# Swapping residues in a nanobody against a bacterial dioxygenase-domain protein

The target was a bacterial intradiol ring-cleavage dioxygenases domain-containing protein.

Target sequence: MLRIATIIGALAVSFGASAQPSCGAPTPRDAEGPFYKAGAPLRASLAEAGTKAERLVLTGRVLARDCEPLPNALLDFWQADERGEYDNAGFRYRGQLRADAEGRYRVETVMPGLYPGRPRHIHVKVQGAAGGRVLTTQIYFGDSAAPARLVAKTGRGKGALQAAFDFVLQ

Starting nanobody, numbered sequentially: QVQLQESGGGLVQPGGSLRLSCAASGSISSILFMGWYRQVPGKERELVATIDSLGKTIFADSARGRFTISRGNAKNTVYLQMNNLKPEDTAVYYCWSDYRSLGAKETWGQGTQVTVSS

Structure prediction before any mutation:
Amino acid sequence: MLRIATIIGALAVSFGASAQPSCGAPTPRDAEGPFYKAGAPLRASLAEAGTKAERLVLTGRVLARDCEPLPNALLDFWQADERGEYDNAGFRYRGQLRADAEGRYRVETVMPGLYPGRPRHIHVKVQGAAGGRVLTTQIYFGDSAAPARLVAKTGRGKGALQAAFDFVLQ
Amino acid sequence: QVQLQESGGGLVQPGGSLRLSCAASGSISSILFMGWYRQVPGKERELVATIDSLGKTIFADSARGRFTISRGNAKNTVYLQMNNLKPEDTAVYYCWSDYRSLGAKETWGQGTQVTVSS
């Protein structure tokens, strides 16, 4: 009388071990606010020449949900100056730029000052393809009441604050 | 959570005036801005005027000098006084608010039609 119990080893599929969320869920929208101006100049440096304000270098990638980089994605940034004031007459602290072939972007600016009632933030519109959907959102720096997924990773280096933020588009 | 209720749209002759009203309810102490956008069919919404919690105002160039924005005594109502109206001002006017909530949130009214026609 021989009973062979074949234990079929269940595949323990660990779905978390090999997938580091570098591109996770789409970047959340956030409010545009009243200070957006279309037609900002193409440039990657938003700060005034000779400013004594604390410099900030913001970097990251523009990605699709599948982690594919989105080359030539259009990024349109606007922010308050170091005193928390927006330039509504001109384009100071406003600029557009294109992500590179690997979906990378780099912005030289200043840490924005506090606009009354708000944590520090930078506004952005991101479009992955011409005529496609536009993401409108804000990047925060962790100083209070901000959506965790909109907080940049920050550090210091090379005489400036460094901030890293990746966009994941629909 | 801020909700907006508009009133005051309608038909007016060129050179006439209208006053739009917008009442906010809900978390009104969290309001950062209230104001008005307008939209012509087939075009994007455009800013008309806003007022912040300290009374600071912003106007689109097309509205400057003809329109004024003010807050009611309770600060949960805003008014857009539109004078010397032109056919180009014909649009749906939306009350808009930006308010503090984990980051910033915005909300819109349902819109009110303004028609400037002889």

All the structures and binding changes here came from computation, not measurement.

## Round 1: Ser101→Gly/Leu102→Gly

In the binder's CDR3 loop, Ser101 had no stable partner, while Leu102 rested on the target's Ala145, Ala146 and Pro147. With glycine at both positions, predicted affinity was about level with the starting design, which remained the parent sequence.

Gly102 only grazed the target, but the Gly101 backbone hydrogen-bonded to target Gly117 and Arg118. Those bonds may have offset the lost packing.

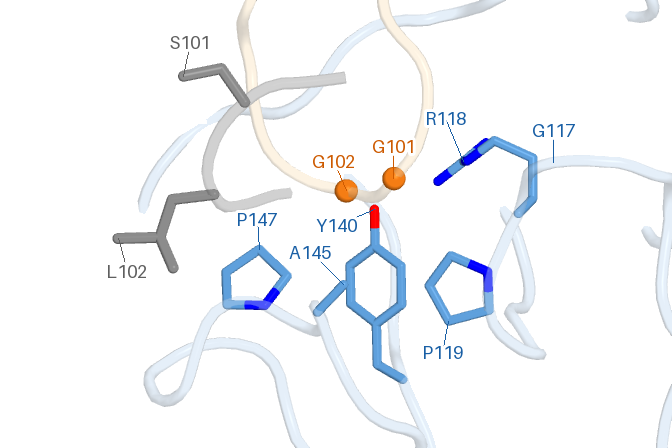
Ser101→Gly/Leu102→Gly, with the old residues (gray) overlaid on the new (orange) near target Gly117, Arg118, Ala145 and Pro147 (blue). Here and below, any dashes link polar atoms that lie close in one sampled model; the description keeps to bonds found in a majority of the models.

## Round 2: Arg100→Gly

This swap removed a CDR3 side chain at a position that lay against target Gly117. The calculations indicated that it strongly disfavored complex formation.

The variant could not be placed reliably on the target. Arginine's long side chain may have supplied an important contact, and glycine may also have loosened the loop.

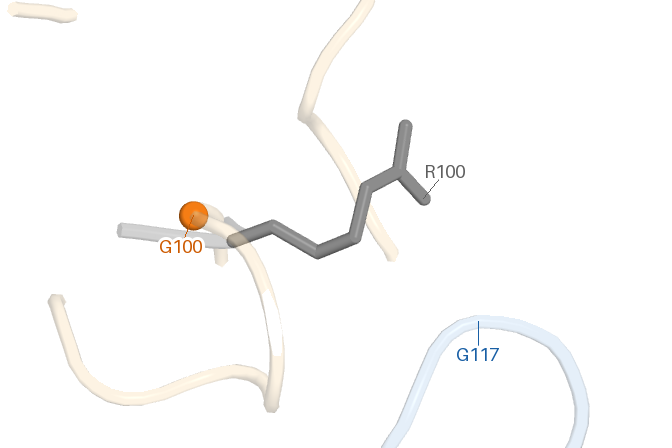
Arg100→Gly, overlaid on the parent's pose beside target Gly117.

## Round 3: Leu32→Val/Gly103→Asn

Leu32 in CDR1 leaned on target Gly117 and Arg118, and Gly103 in CDR3 shared a backbone hydrogen bond with target Ala145. Replacing them with valine and asparagine sharply lowered predicted affinity.

No dependable complex emerged. Valine has less reach than leucine, and asparagine needs more room than glycine, so either could have been responsible.

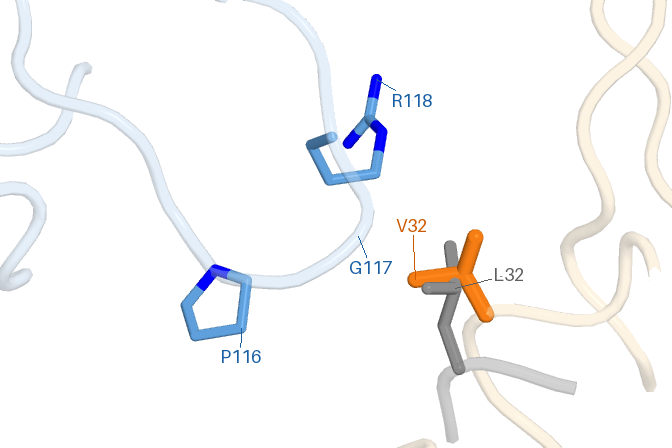
Leu32→Val near target Pro116, Gly117 and Arg118.

## Round 4: Leu32→Met/Asp52→Tyr

Here methionine replaced the same leucine, while tyrosine replaced CDR2's Asp52, a hydrogen-bond partner of target Tyr115. The predicted consequence was greatly weakened binding.

The binder's position became uncertain. A bulky ring may have disrupted the bond to Tyr115, although this round could not separate the two swaps.

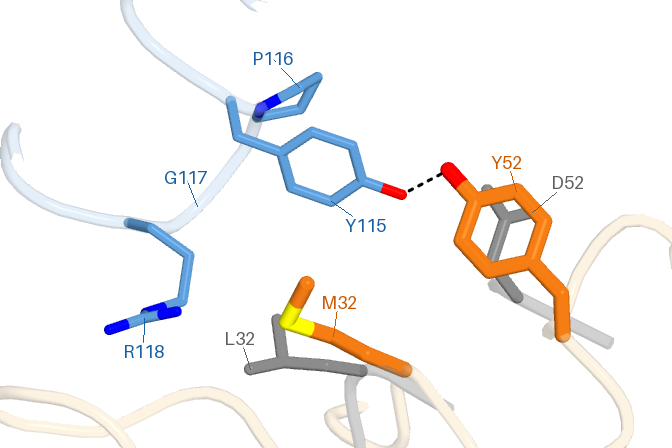
Leu32→Met/Asp52→Tyr beside target Tyr115 through Arg118.

## Round 5: Asp98→His/Glu106→Tyr

Both CDR3 acids sat at the edge of contact, Asp98 near target Ala31, Gly33 and Pro34, and Glu106 near Ala31 and Glu32. With histidine and tyrosine in their place, the modelled interaction suffered badly.

There was no trustworthy pose to inspect, and the faint original contacts did not explain so large a loss.

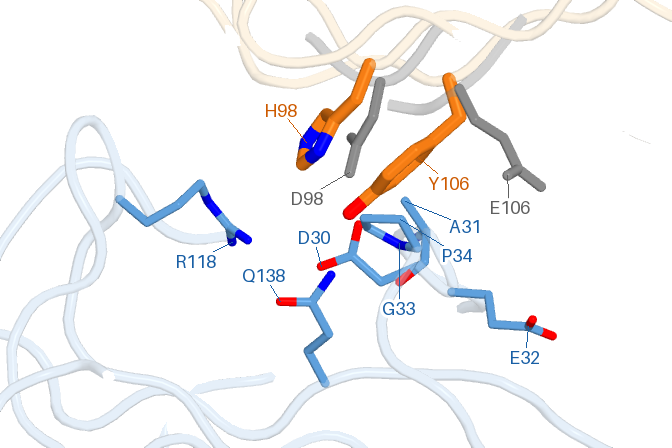
Asp98→His/Glu106→Tyr, overlaid on the parent's pose near target Asp30 through Pro34.

## Round 6: Arg100→Pro/Ala104→His

In CDR3, Arg100 touched target Gly117, and the Ala104 backbone hydrogen-bonded to target Asp30. For predicted binding, swapping in proline and histidine was highly detrimental.

The binding geometry was left unresolved. Losing arginine had already been costly alone, so histidine's share of the damage was unclear.

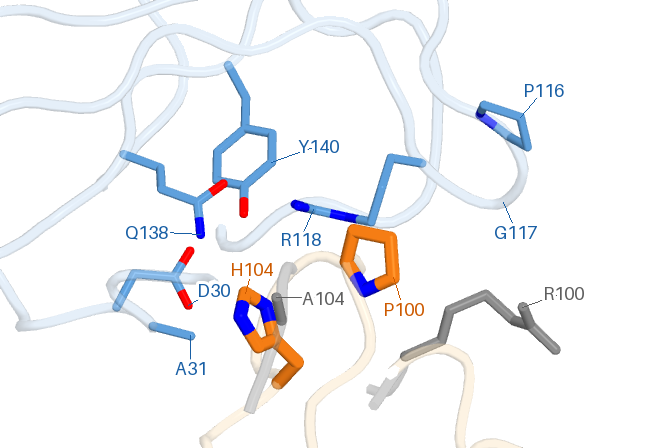
Arg100→Pro/Ala104→His, overlaid on the parent's pose near target Asp30, Gly117 and Arg118.

## Round 7: Trp96→Val/Ala104→Lys

Trp96, at the base of CDR3, covered target Gly33 and Pro34. It became valine, while Ala104, beside target Asp30, became lysine. Relative to the parent sequence, computed affinity fell steeply.

No convincing arrangement was found. Valine probably could not replace tryptophan's broad face, and lysine may have crowded the alanine's site.

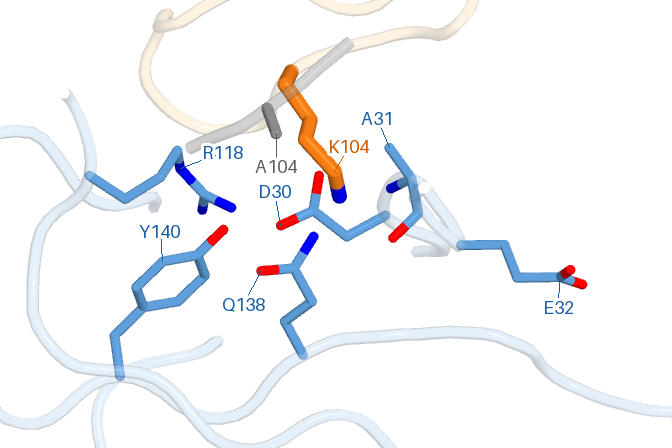
Ala104→Lys, overlaid on the parent's pose near target Asp30, Arg118, Gln138 and Tyr140.

## Round 8: Leu32→Phe/Asp52→Glu

These swaps enlarged the binder residues facing target Gly117 and Arg118 (Leu32) and Tyr115 (Asp52). According to the calculations, they disfavored complex formation.

The variant's placement was doubtful. Glutamate kept the negative charge, so its extra length may have mattered, or phenylalanine may have fitted poorly.

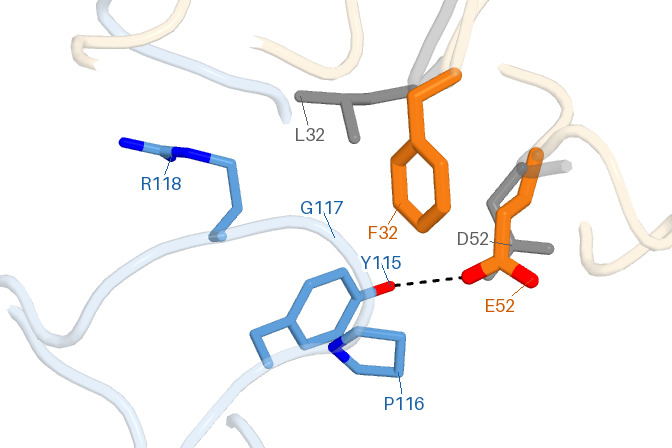
Leu32→Phe/Asp52→Glu beside target Tyr115 through Arg118.

## Round 9: Leu32→Met/Ile58→Leu

The binder's Leu32, on target Gly117 and Arg118, became methionine, and CDR2's Ile58, on target Phe35, became leucine. Together they raised predicted affinity substantially, and this variant became the parent sequence.

Met32 kept only the Arg118 contact, but Leu58 reached target Pro34 and Asn88 as well as Phe35. Framework Leu47 also settled against Pro34, and binder Ala104 gained a backbone hydrogen bond with target Ala31. Leucine branches farther from the backbone than isoleucine, which may have suited this patch, though neither swap was tested alone. Methionine's presence here also made Asp52→Tyr the likelier culprit in round 4.

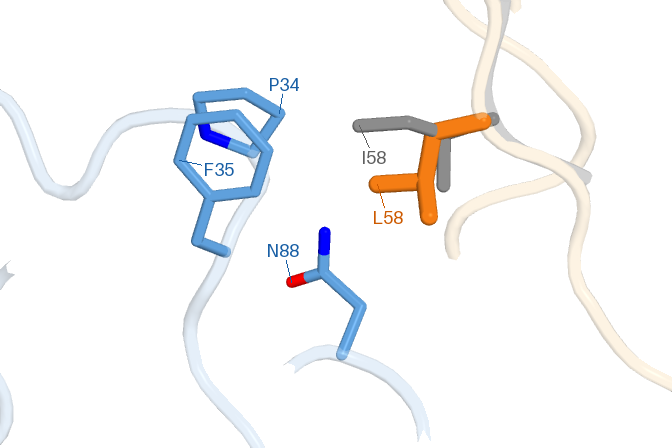
Ile58→Leu with target Pro34, Phe35 and Asn88.

## Round 10: Phe33→Val

Phe33 in CDR1 nestled among the rings of target Pro34, Phe35 and Tyr115. Trimming it to valine resulted in much weaker predicted binding.

The binder no longer had a well-defined pose. A small, branched side chain probably could not span the hydrophobic cluster as the aromatic ring had.

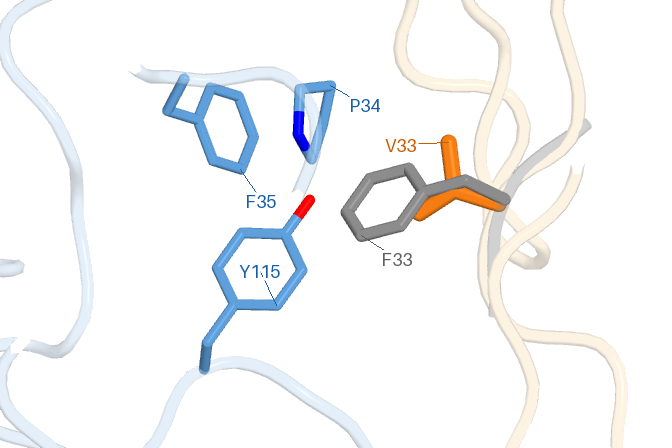
Phe33→Val, overlaid on the parent's pose with target Pro34, Phe35 and Tyr115.

## Round 11: Lys105→Thr/Glu106→Arg

These CDR3 neighbors brushed target Ala31, with Lys105 also skimming Asp30. When they became threonine and arginine, the computed interaction suffered heavily.

No reliable complex formed, and such light contacts offered little explanation. Rearranging the loop's charges may have altered its shape.

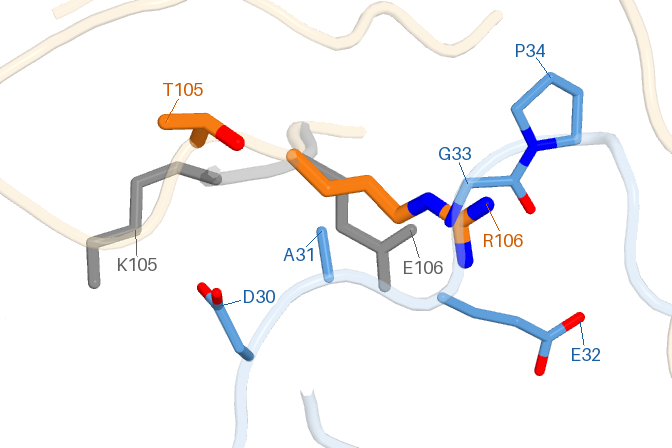
Lys105→Thr/Glu106→Arg, overlaid on the parent's pose near target Asp30 through Pro34.

## Round 12: Arg100→Asn/Ala104→Val

In this parent sequence, Arg100 only grazed target Gly117, while the Ala104 backbone bonded to target Asp30 and Ala31. Substituting asparagine and valine was predicted to be very harmful to binding.

The pose was too uncertain to read. The loss fitted a need for arginine at 100, a small residue at 104, or both.

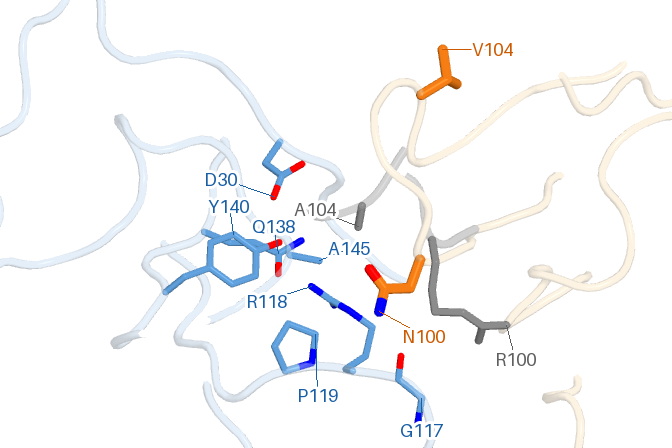
Arg100→Asn/Ala104→Val, overlaid on the parent's pose near target Asp30, Gly117 and Arg118.

## Round 13: Leu54→Gly

Leu54 in CDR2 lay against target Pro116. With its side chain removed, predicted affinity rose above that of the parent sequence, and the swap was carried forward.

Gly54 made no lasting contact, but binder Arg100 now hydrogen-bonded to the backbone of target Gly117. Shedding the leucine may have let the binder settle into a better position.

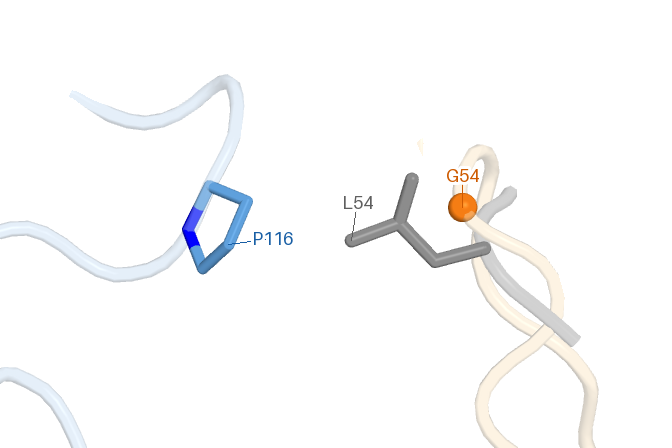
Leu54→Gly beside target Pro116.

## Round 14: Met32→Leu/Asp98→Leu

Binder Met32, resting on target Arg118, returned to leucine. Asp98, at the fringe of target Ala31, Gly33 and Pro34, became leucine too. The calculations indicated that the pair favored complex formation, giving a new parent sequence.

Leu32 regained target Gly117, while Leu98 only skimmed Ala31. Binder Glu106 now pressed against Ala31, though Ala104 lost its bond there. Restored packing or the removal of a charge near a nonpolar patch could have explained the gain.

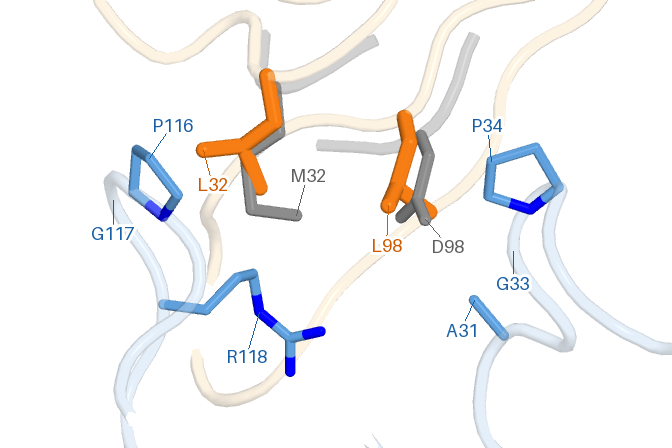
Met32→Leu/Asp98→Leu near target Ala31, Pro34, Gly117 and Arg118.

## Round 15: Leu102→Pro

Leu102 in CDR3 spanned target Ala145, Ala146 and Pro147. Proline in its place left predicted affinity essentially unchanged, and the parent sequence stayed.

Pro102 held on to Pro147 alone, and binder Arg100 lost its hydrogen bond. Proline's rigidity may have compensated, but as in round 1, leucine's full packing seemed dispensable.

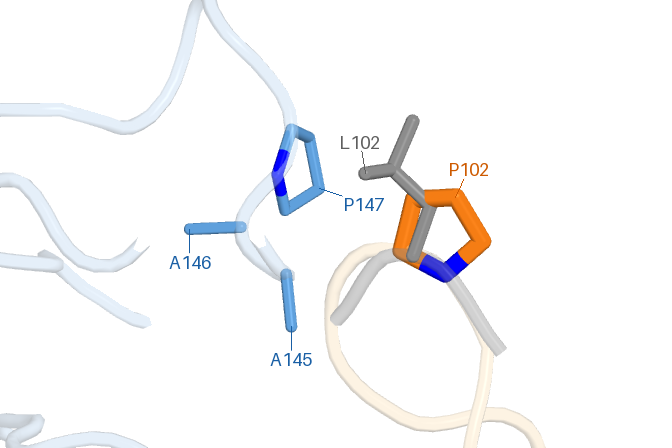
Leu102→Pro with target Ala145, Ala146 and Pro147.

## Round 16: Ser30→Arg/Leu58→Ile

CDR1's Ser30, which had no consistent partner, became arginine. Binder Leu58, on target Pro34, Phe35 and Asn88, reverted to isoleucine. The computed result was weakened binding.

Arg30 found no partner either. Ile58 lost Asn88, binder Leu47 left Pro34, and Arg100 traded its hydrogen bond for simple packing. This partial reversal of round 9 supported leucine at 58, although an effect of Arg30 could not be excluded.

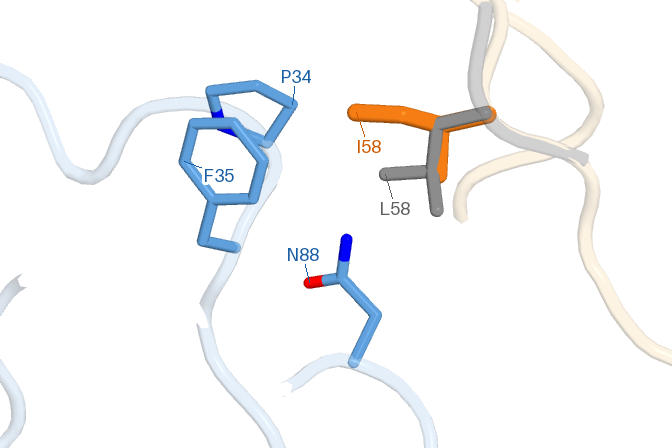
Leu58→Ile with target Pro34, Phe35 and Asn88.

## Round 17: Asp52→Leu/Ala104→Phe

Binder Asp52 still bonded to target Tyr115, while Ala104 now sat loosely among target Asp30, Ala31, Arg118, Gln138 and Tyr140. With leucine and phenylalanine there, the predicted interaction suffered severely.

Leu52 met target Phe35, Phe104 met Arg118 and Pro119, and new hydrogen bonds appeared elsewhere. However, the Tyr115 bond vanished, binder Leu47 left target Pro34, and Leu102 slipped off Ala145 and Ala146. The new side chains may have shifted the binder out of a better fit.

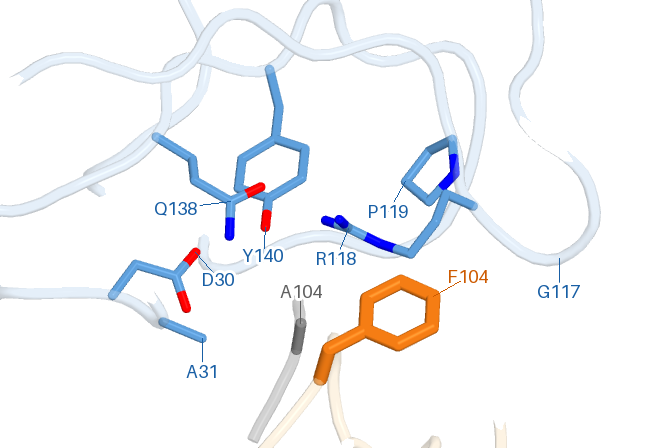
Ala104→Phe near target Asp30, Arg118, Pro119 and Tyr140.

## The resulting design

The best design came from round 14 and carried Leu54→Gly/Ile58→Leu/Asp98→Leu. It was predicted to bind far better than the starting nanobody, with a confidently modelled interface.

Final sequence: QVQLQESGGGLVQPGGSLRLSCAASGSISSILFMGWYRQVPGKERELVATIDSGGKTLFADSARGRFTISRGNAKNTVYLQMNNLKPEDTAVYYCWSLYRSLGAKETWGQGTQVTVSS

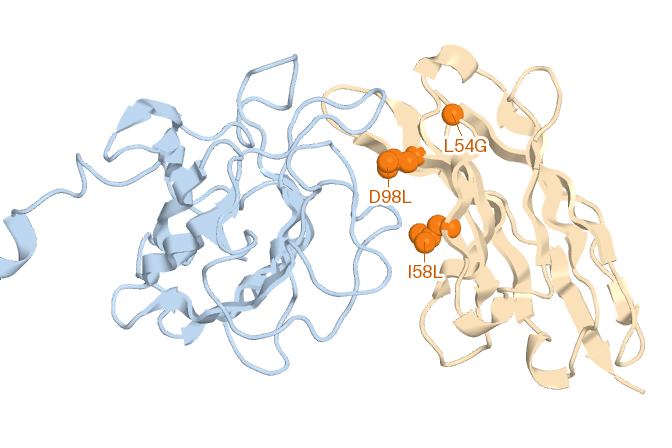
The whole final complex, with the target pale blue, the binder pale orange and side chains that differ from the start as orange spheres.

## What this target wants from a binder

The predictions favored hydrophobic cover around the target's Pro34 and Phe35, supplied by the binder's aromatic Phe33 and Trp96 and by leucines at 47 and 58. Along target Tyr115 through Arg118, they favored a short hydrogen-bonding aspartate at binder position 52, leucine or methionine at 32, and arginine at 100. Single swaps gave the clearest support for Phe33, Arg100 and glycine at 54.

The best design also had Leu98 near target Ala31 and Glu106 against it, while Leu102, on target Ala145 through Pro147, appeared more replaceable.

The predictions argued against shrinking the binder's Phe33 or removing Arg100. On the less direct evidence of paired swaps, they also discouraged replacing Asp52, Trp96, Gly103 or Glu106, or putting anything bulkier than alanine at 104.